Researcher: This site on Candida albicans glyoxalase 3 asks a binder to cover greasy side chains while accommodating the acidic ones around them. The starting design is a 77-residue minibinder.

Target: MVKVLLALTSYNETFYSDGKKTGVFVVEALHPFEVFRKKGYEIQLASETGTFGWDDHSVVPDFLNGEDKEIFDNVNSEFNVALKNLKKASDLDPNDYDIFFGSAGHGTLFDYPNAKDLQKIATTVYDKGGVVSAVCHGPAIFENLNDPKTGEPLIKGKKITGFTDIGEDILGVTDIMKKGNLLTIKQVAEKEGATYIEPEGPWDNFTVTDGRIVTGVNPQSAVKTAEDVIAAFECN

Starting binder: MLGVTREDLRRAKVVPEERRGKRRFYFRFDPIHVVAVDLRGRLVGSSAPLTEPARRALLEENRDVVLERVVEALEAQ

Predicted complex (target, then binder):
Amino acid sequence: MVKVLLALTSYNETFYSDGKKTGVFVVEALHPFEVFRKKGYEIQLASETGTFGWDDHSVVPDFLNGEDKEIFDNVNSEFNVALKNLKKASDLDPNDYDIFFGSAGHGTLFDYPNAKDLQKIATTVYDKGGVVSAVCHGPAIFENLNDPKTGEPLIKGKKITGFTDIGEDILGVTDIMKKGNLLTIKQVAEKEGATYIEPEGPWDNFTVTDGRIVTGVNPQSAVKTAEDVIAAFECN
Amino acid sequence: MLGVTREDLRRAKVVPEERRGKRRFYFRFDPIHVVAVDLRGRLVGSSAPLTEPARRALLEENRDVVLERVVEALEAQ
């Protein structure tokens, strides 16, 4: 049985200029969860601290509506049941997982780069032949992440994507990110010796697969990112 | 995306971008709502799905204001 570690950011604090909190972007966790569940994969939700909170922008009707809203509001949905069983990453055995999926929200920029227990699961998955993936800001998980087999950054020499620098500027968060010493995903790629592949526009449905590393750009890409993870896992 | 008024279009921050000879103009209405148009005012992207009334407001009803803002952004370059 294929087991997925679906990572959530634990960061849930004020970030945006309108005074709203960043955190987990709802559909960037929900959509991958549903794709993997429909494939029959077992899913464990985890965060570095065992806690999480929602990005305040991700819960408004324009981003959370229709069937997604129905699932979100249904306390007995598979998704909400899985959230009640959220685990602290250090309580998990990294050898139990075949797939690592880093979900998103700007909150990931604050914790994923130093989330040593989530990162240990990711490298363990990769080194035993599994797929490591992330969407949107989730590729922040690759910052400071060396493969223990090689001593080099996990993504060194790989092609990745993730939320765009121009998208950060358009959303008006560049100055807040600089004040927090937060890297953009392109900057993470450059720091770790990867090649960042830029989509034509920041809200295009766009993903990159490089062997067993799979990344996507934004919420619009979350379904395709998870589908490409399944393809990469089952074809290798 | 909800409805888009002429006043919304006049207030929006417009961020131009050029890549490989193509130009896009990002209308930022608030912290979460961004709509992208090309040089001709055609819709090329948005941060959230657009309703049909919002599309009509941008592409038909207020097209003159959209194009005015595009020209202003070009001239400010």

Modeller: All structures and binding changes here are computed, and none is confirmed by measurement. Each round is compared with the parent, the best design so far.

Researcher: Suppose the binder carries I32V/S46V/A73Y. Does it bind more poorly?

Modeller: Yes, far more poorly, by prediction. In the parent, loop residue Ile32 rests against target His57 and Phe63, Ser46's backbone hydrogen-bonds to target Gln220, and helical Ala73 makes no lasting contact. The variant cannot be placed reliably, so contacts cannot identify a culprit.

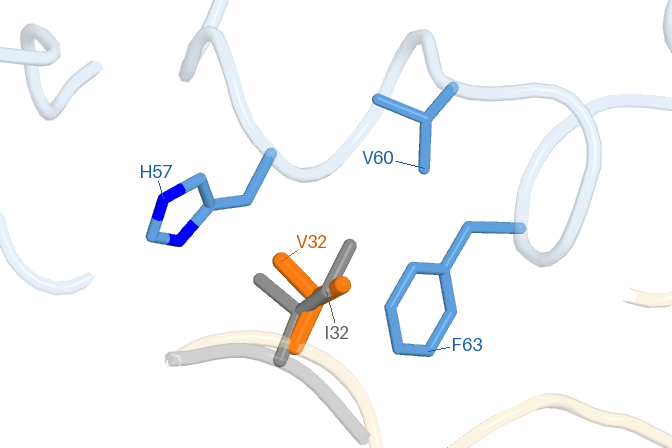
I32V is shown with the old side chain gray, the new one orange, and target His57, Val60 and Phe63 blue. These views use one predicted model apiece and draw its polar contacts as dashes; only those that persist from model to model count as bonds in the text.

Researcher: Should I expect I32L/S46I to leave binding intact, or change it?

Modeller: Expect a change for the worse. Leucine keeps position 32 greasy but reshapes it, while isoleucine enlarges strand position 46. The binding geometry is again uncertain, and either could be responsible.

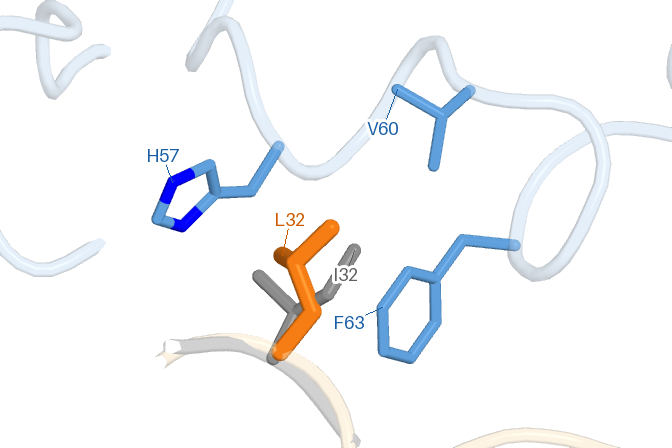
I32L is shown beside target His57, Val60 and Phe63.

Researcher: Would E17F/R19N help or hurt?

Modeller: It is predicted to help, and becomes the parent. On the binder's first strand, Phe17 meets target Ile166 as glutamate did, plausibly a better hydrophobic match. Asn19 keeps arginine's hydrogen bond to the target's Pro199 backbone but loses its Glu198 and Glu200 contacts. Neither replacement is isolated here.

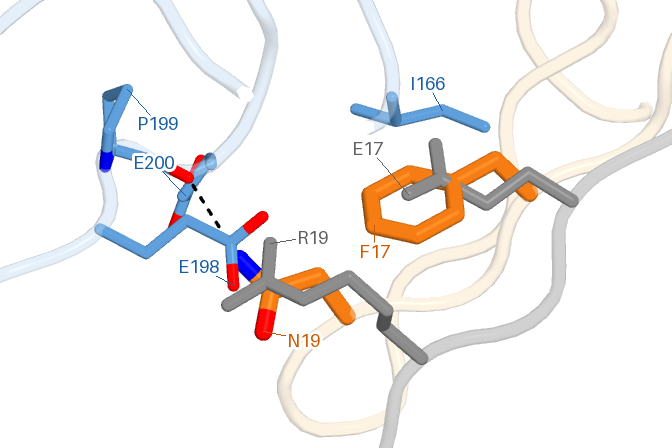
E17F/R19N is shown with target Ile166, Glu198, Pro199 and Glu200.

Researcher: Characterise the outcome of P31D.

Modeller: Predicted binding is essentially unchanged, so the parent stays. The loop proline only grazes the target. Aspartate hydrogen-bonds to target Ser17 but lies against target Asp18, so repulsion may cancel the gain.

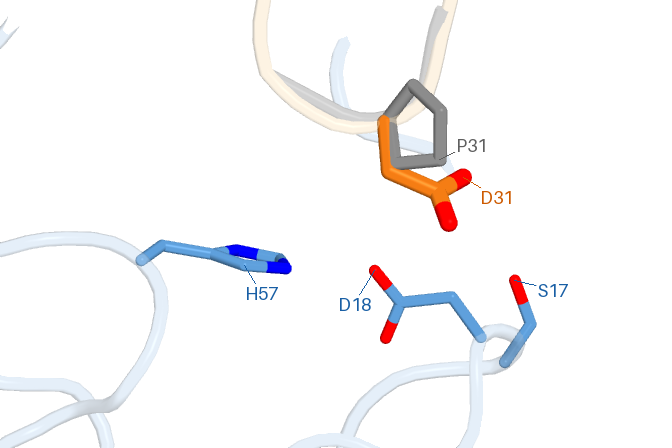
P31D is shown near target Ser17, Asp18 and His57.

Researcher: N19R/P31D would impair recognition. True?

Modeller: Not true; modelled recognition stays steady, and neither replacement is kept. Arg19 adds a salt bridge to target Glu198, while Asp31 again combines hydrogen bonding with an adjacent like charge. That arginine returns without evident cost suggests Phe17 drove the earlier gain.

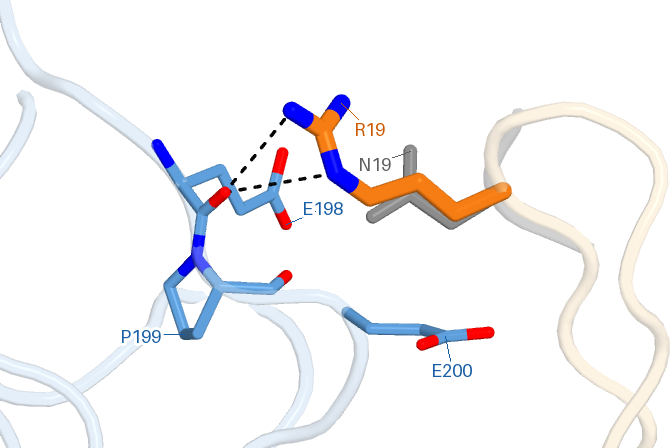
N19R is shown beside target Glu198, Pro199 and Glu200.

Researcher: Before I order M1E/N19R/V34A, does it hurt binding?

Modeller: Yes, predicted binding suffers greatly. The parent's Met1 touches target Pro61 and Asp62, and its third-strand Val34 touches target Ile170 and Trp203. Glutamate near that aspartate might be repelled, but without a trustworthy pose the cause remains open.

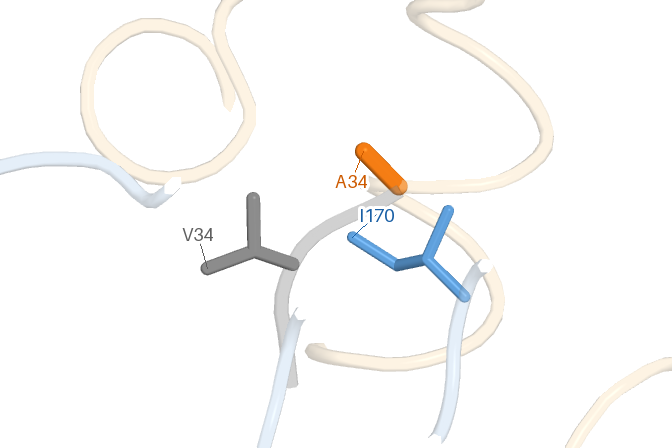
V34A is shown near target Ile170, with the old binder laid onto the new pose.

Researcher: Suppose N19R/A36G/S47N is present. Is this a poorer binder?

Modeller: No, a better one by prediction, and all three carry forward. Loop residue Asn47 keeps serine's contact with target Trp203 and backbone bond to target Gln220, and also reaches target Phe63. Arg19 pairs with target Glu198, while strand position 36 has no stable contact before or after. This round cannot divide the credit.

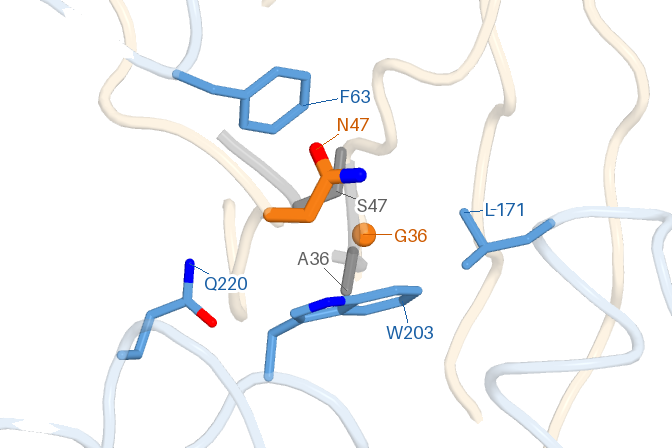
A36G/S47N is shown with target Phe63, Leu171, Trp203 and Gln220.

Researcher: Should P31D/V34A/S46V leave binding intact, or change it?

Modeller: The computed change is for the worse. Asp31 again bonds to target Ser17 beside the target's negative Asp18. Ala34 keeps target Trp203 but loses target Ile170, and position 46 remains peripheral. Repulsion or lost packing could contribute.

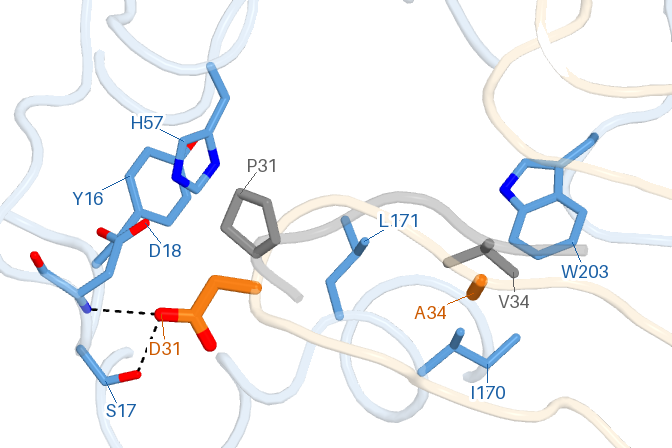
P31D/V34A is shown with target residues including Ser17, Asp18, Ile170 and Trp203.

Researcher: Would F17T/V34F/N47S help or hurt?

Modeller: Hurt badly, the predictions say. Position 17 trades target Ile166 for Ile170. Phe34 meets target Ile170 and Leu171 but leaves Trp203, and Ser47 loses target Phe63 and Gln220. The bulky ring may displace the binder's sheet, though the three effects are entangled.

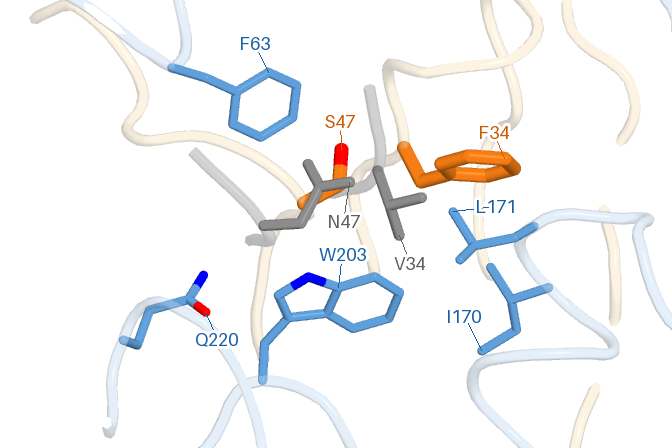
V34F/N47S is shown with target Phe63, Ile170, Leu171, Trp203 and Gln220.

Researcher: Characterise S46V alone.

Modeller: Expected binding is about the same, so the parent stands. Where serine only brushes the target, Val46 hydrogen-bonds to target Gln220, but through its backbone, which needs no particular side chain.

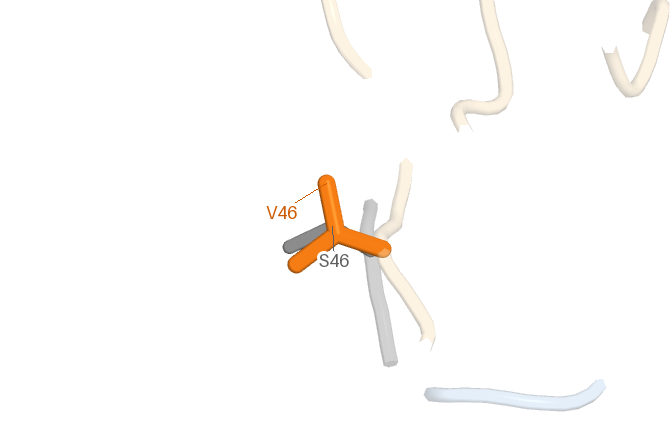
S46V is shown with no target residue close enough to draw.

Researcher: N47S would impair recognition. True?

Modeller: True, predicted recognition is impaired, so Asn47 stays. Serine retains target Trp203 and Gln220 but loses Phe63, and binder Arg28 slips off target Leu171. Asparagine's longer side chain may fill this spot better.

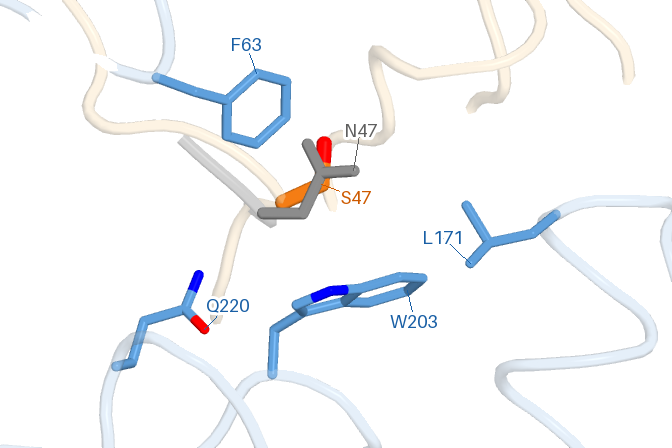
N47S is shown with target Phe63, Leu171, Trp203 and Gln220.

Researcher: Before V34A/S46V goes on the order sheet, does it hurt?

Modeller: No, it is predicted to help, and both are kept. Ala34 gives up target Ile170 but holds Trp203, Val46 stays peripheral, and binder Tyr26 gains target Ile166. Since S46V alone is neutral, alanine probably helps, at least alongside valine, perhaps by letting the sheet settle. Asn47 loses target Phe63, so that contact seems dispensable.

These same replacements fared worse with P31D, implicating Asp31 in that setting despite its earlier neutrality.

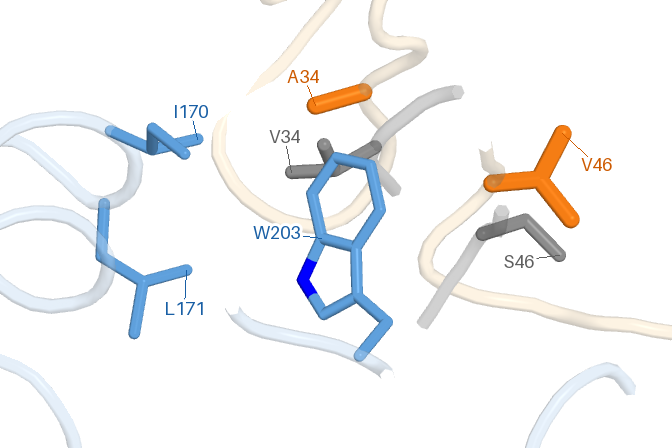
V34A/S46V is shown with target Ile170, Leu171 and Trp203.

Researcher: Suppose I32H/V46L is present. Does binding weaken?

Modeller: Yes, sharply, as modelled. His32 hydrogen-bonds to target His57 and still meets Phe63, but loses isoleucine's contact with target Val60. Leu46 hardly reaches the target, and Ala34 loses target Trp203. A polar ring may suit this greasy patch poorly, though leucine could share the blame.

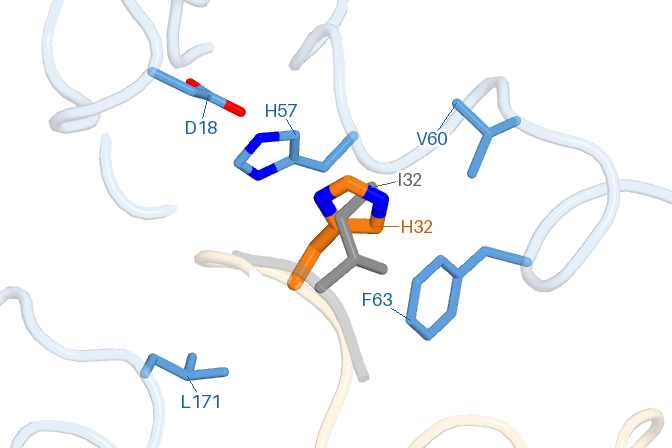
I32H is shown with target residues including His57, Val60 and Phe63.

Researcher: Should I expect T51H to leave binding intact, or change it?

Modeller: Expect a slight change for the better, and it is kept. On the binder's second helix, threonine scarcely reaches target Asp62. Histidine lies against it and forms a hydrogen bond, which probably explains the small gain.

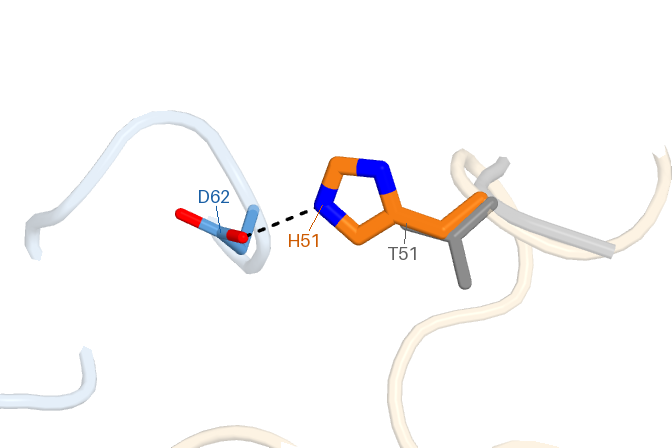
T51H is shown beside target Asp62.

Researcher: Which design is best overall?

Modeller: The one carrying E17F/V34A/A36G/S46V/S47N/T51H, predicted to bind far better than the start, with a confidently modelled interface.

Final binder: MLGVTREDLRRAKVVPFERRGKRRFYFRFDPIHAVGVDLRGRLVGVNAPLHEPARRALLEENRDVVLERVVEALEAQ

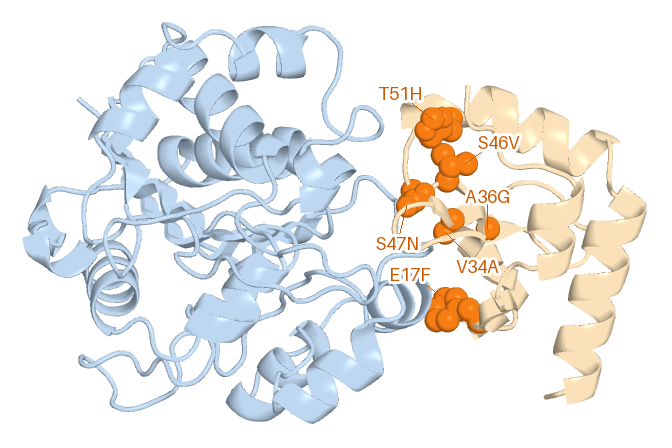
The final complex shows the target pale blue, the binder pale orange, and side chains differing from the start as orange spheres.

Researcher: What does this target want from a binder?

Modeller: The predictions favor hydrophobic cover: binder Phe17 on target Ile166, binder Tyr26 across target Ile166, Ile170, Pro202 and Trp203, and binder Ile32 against target His57 and Phe63. Beside target Trp203, they prefer a small alanine at 34, alongside Val46, and asparagine over serine at 47.

The target's acids take basic or hydrogen-bonding partners: Glu198 pairs with binder Arg19, Glu200 with binder Lys22 and Arg24, and Asp62 with binder His33 and His51. Binder Arg28 bonds to the target backbone. Unedited positions are supported by modelled contacts alone.

The predictions discourage aspartate at binder position 31, which is neutral at best. They also caution against bulk at 34 and replacing Ile32, though those changes appear only in combinations.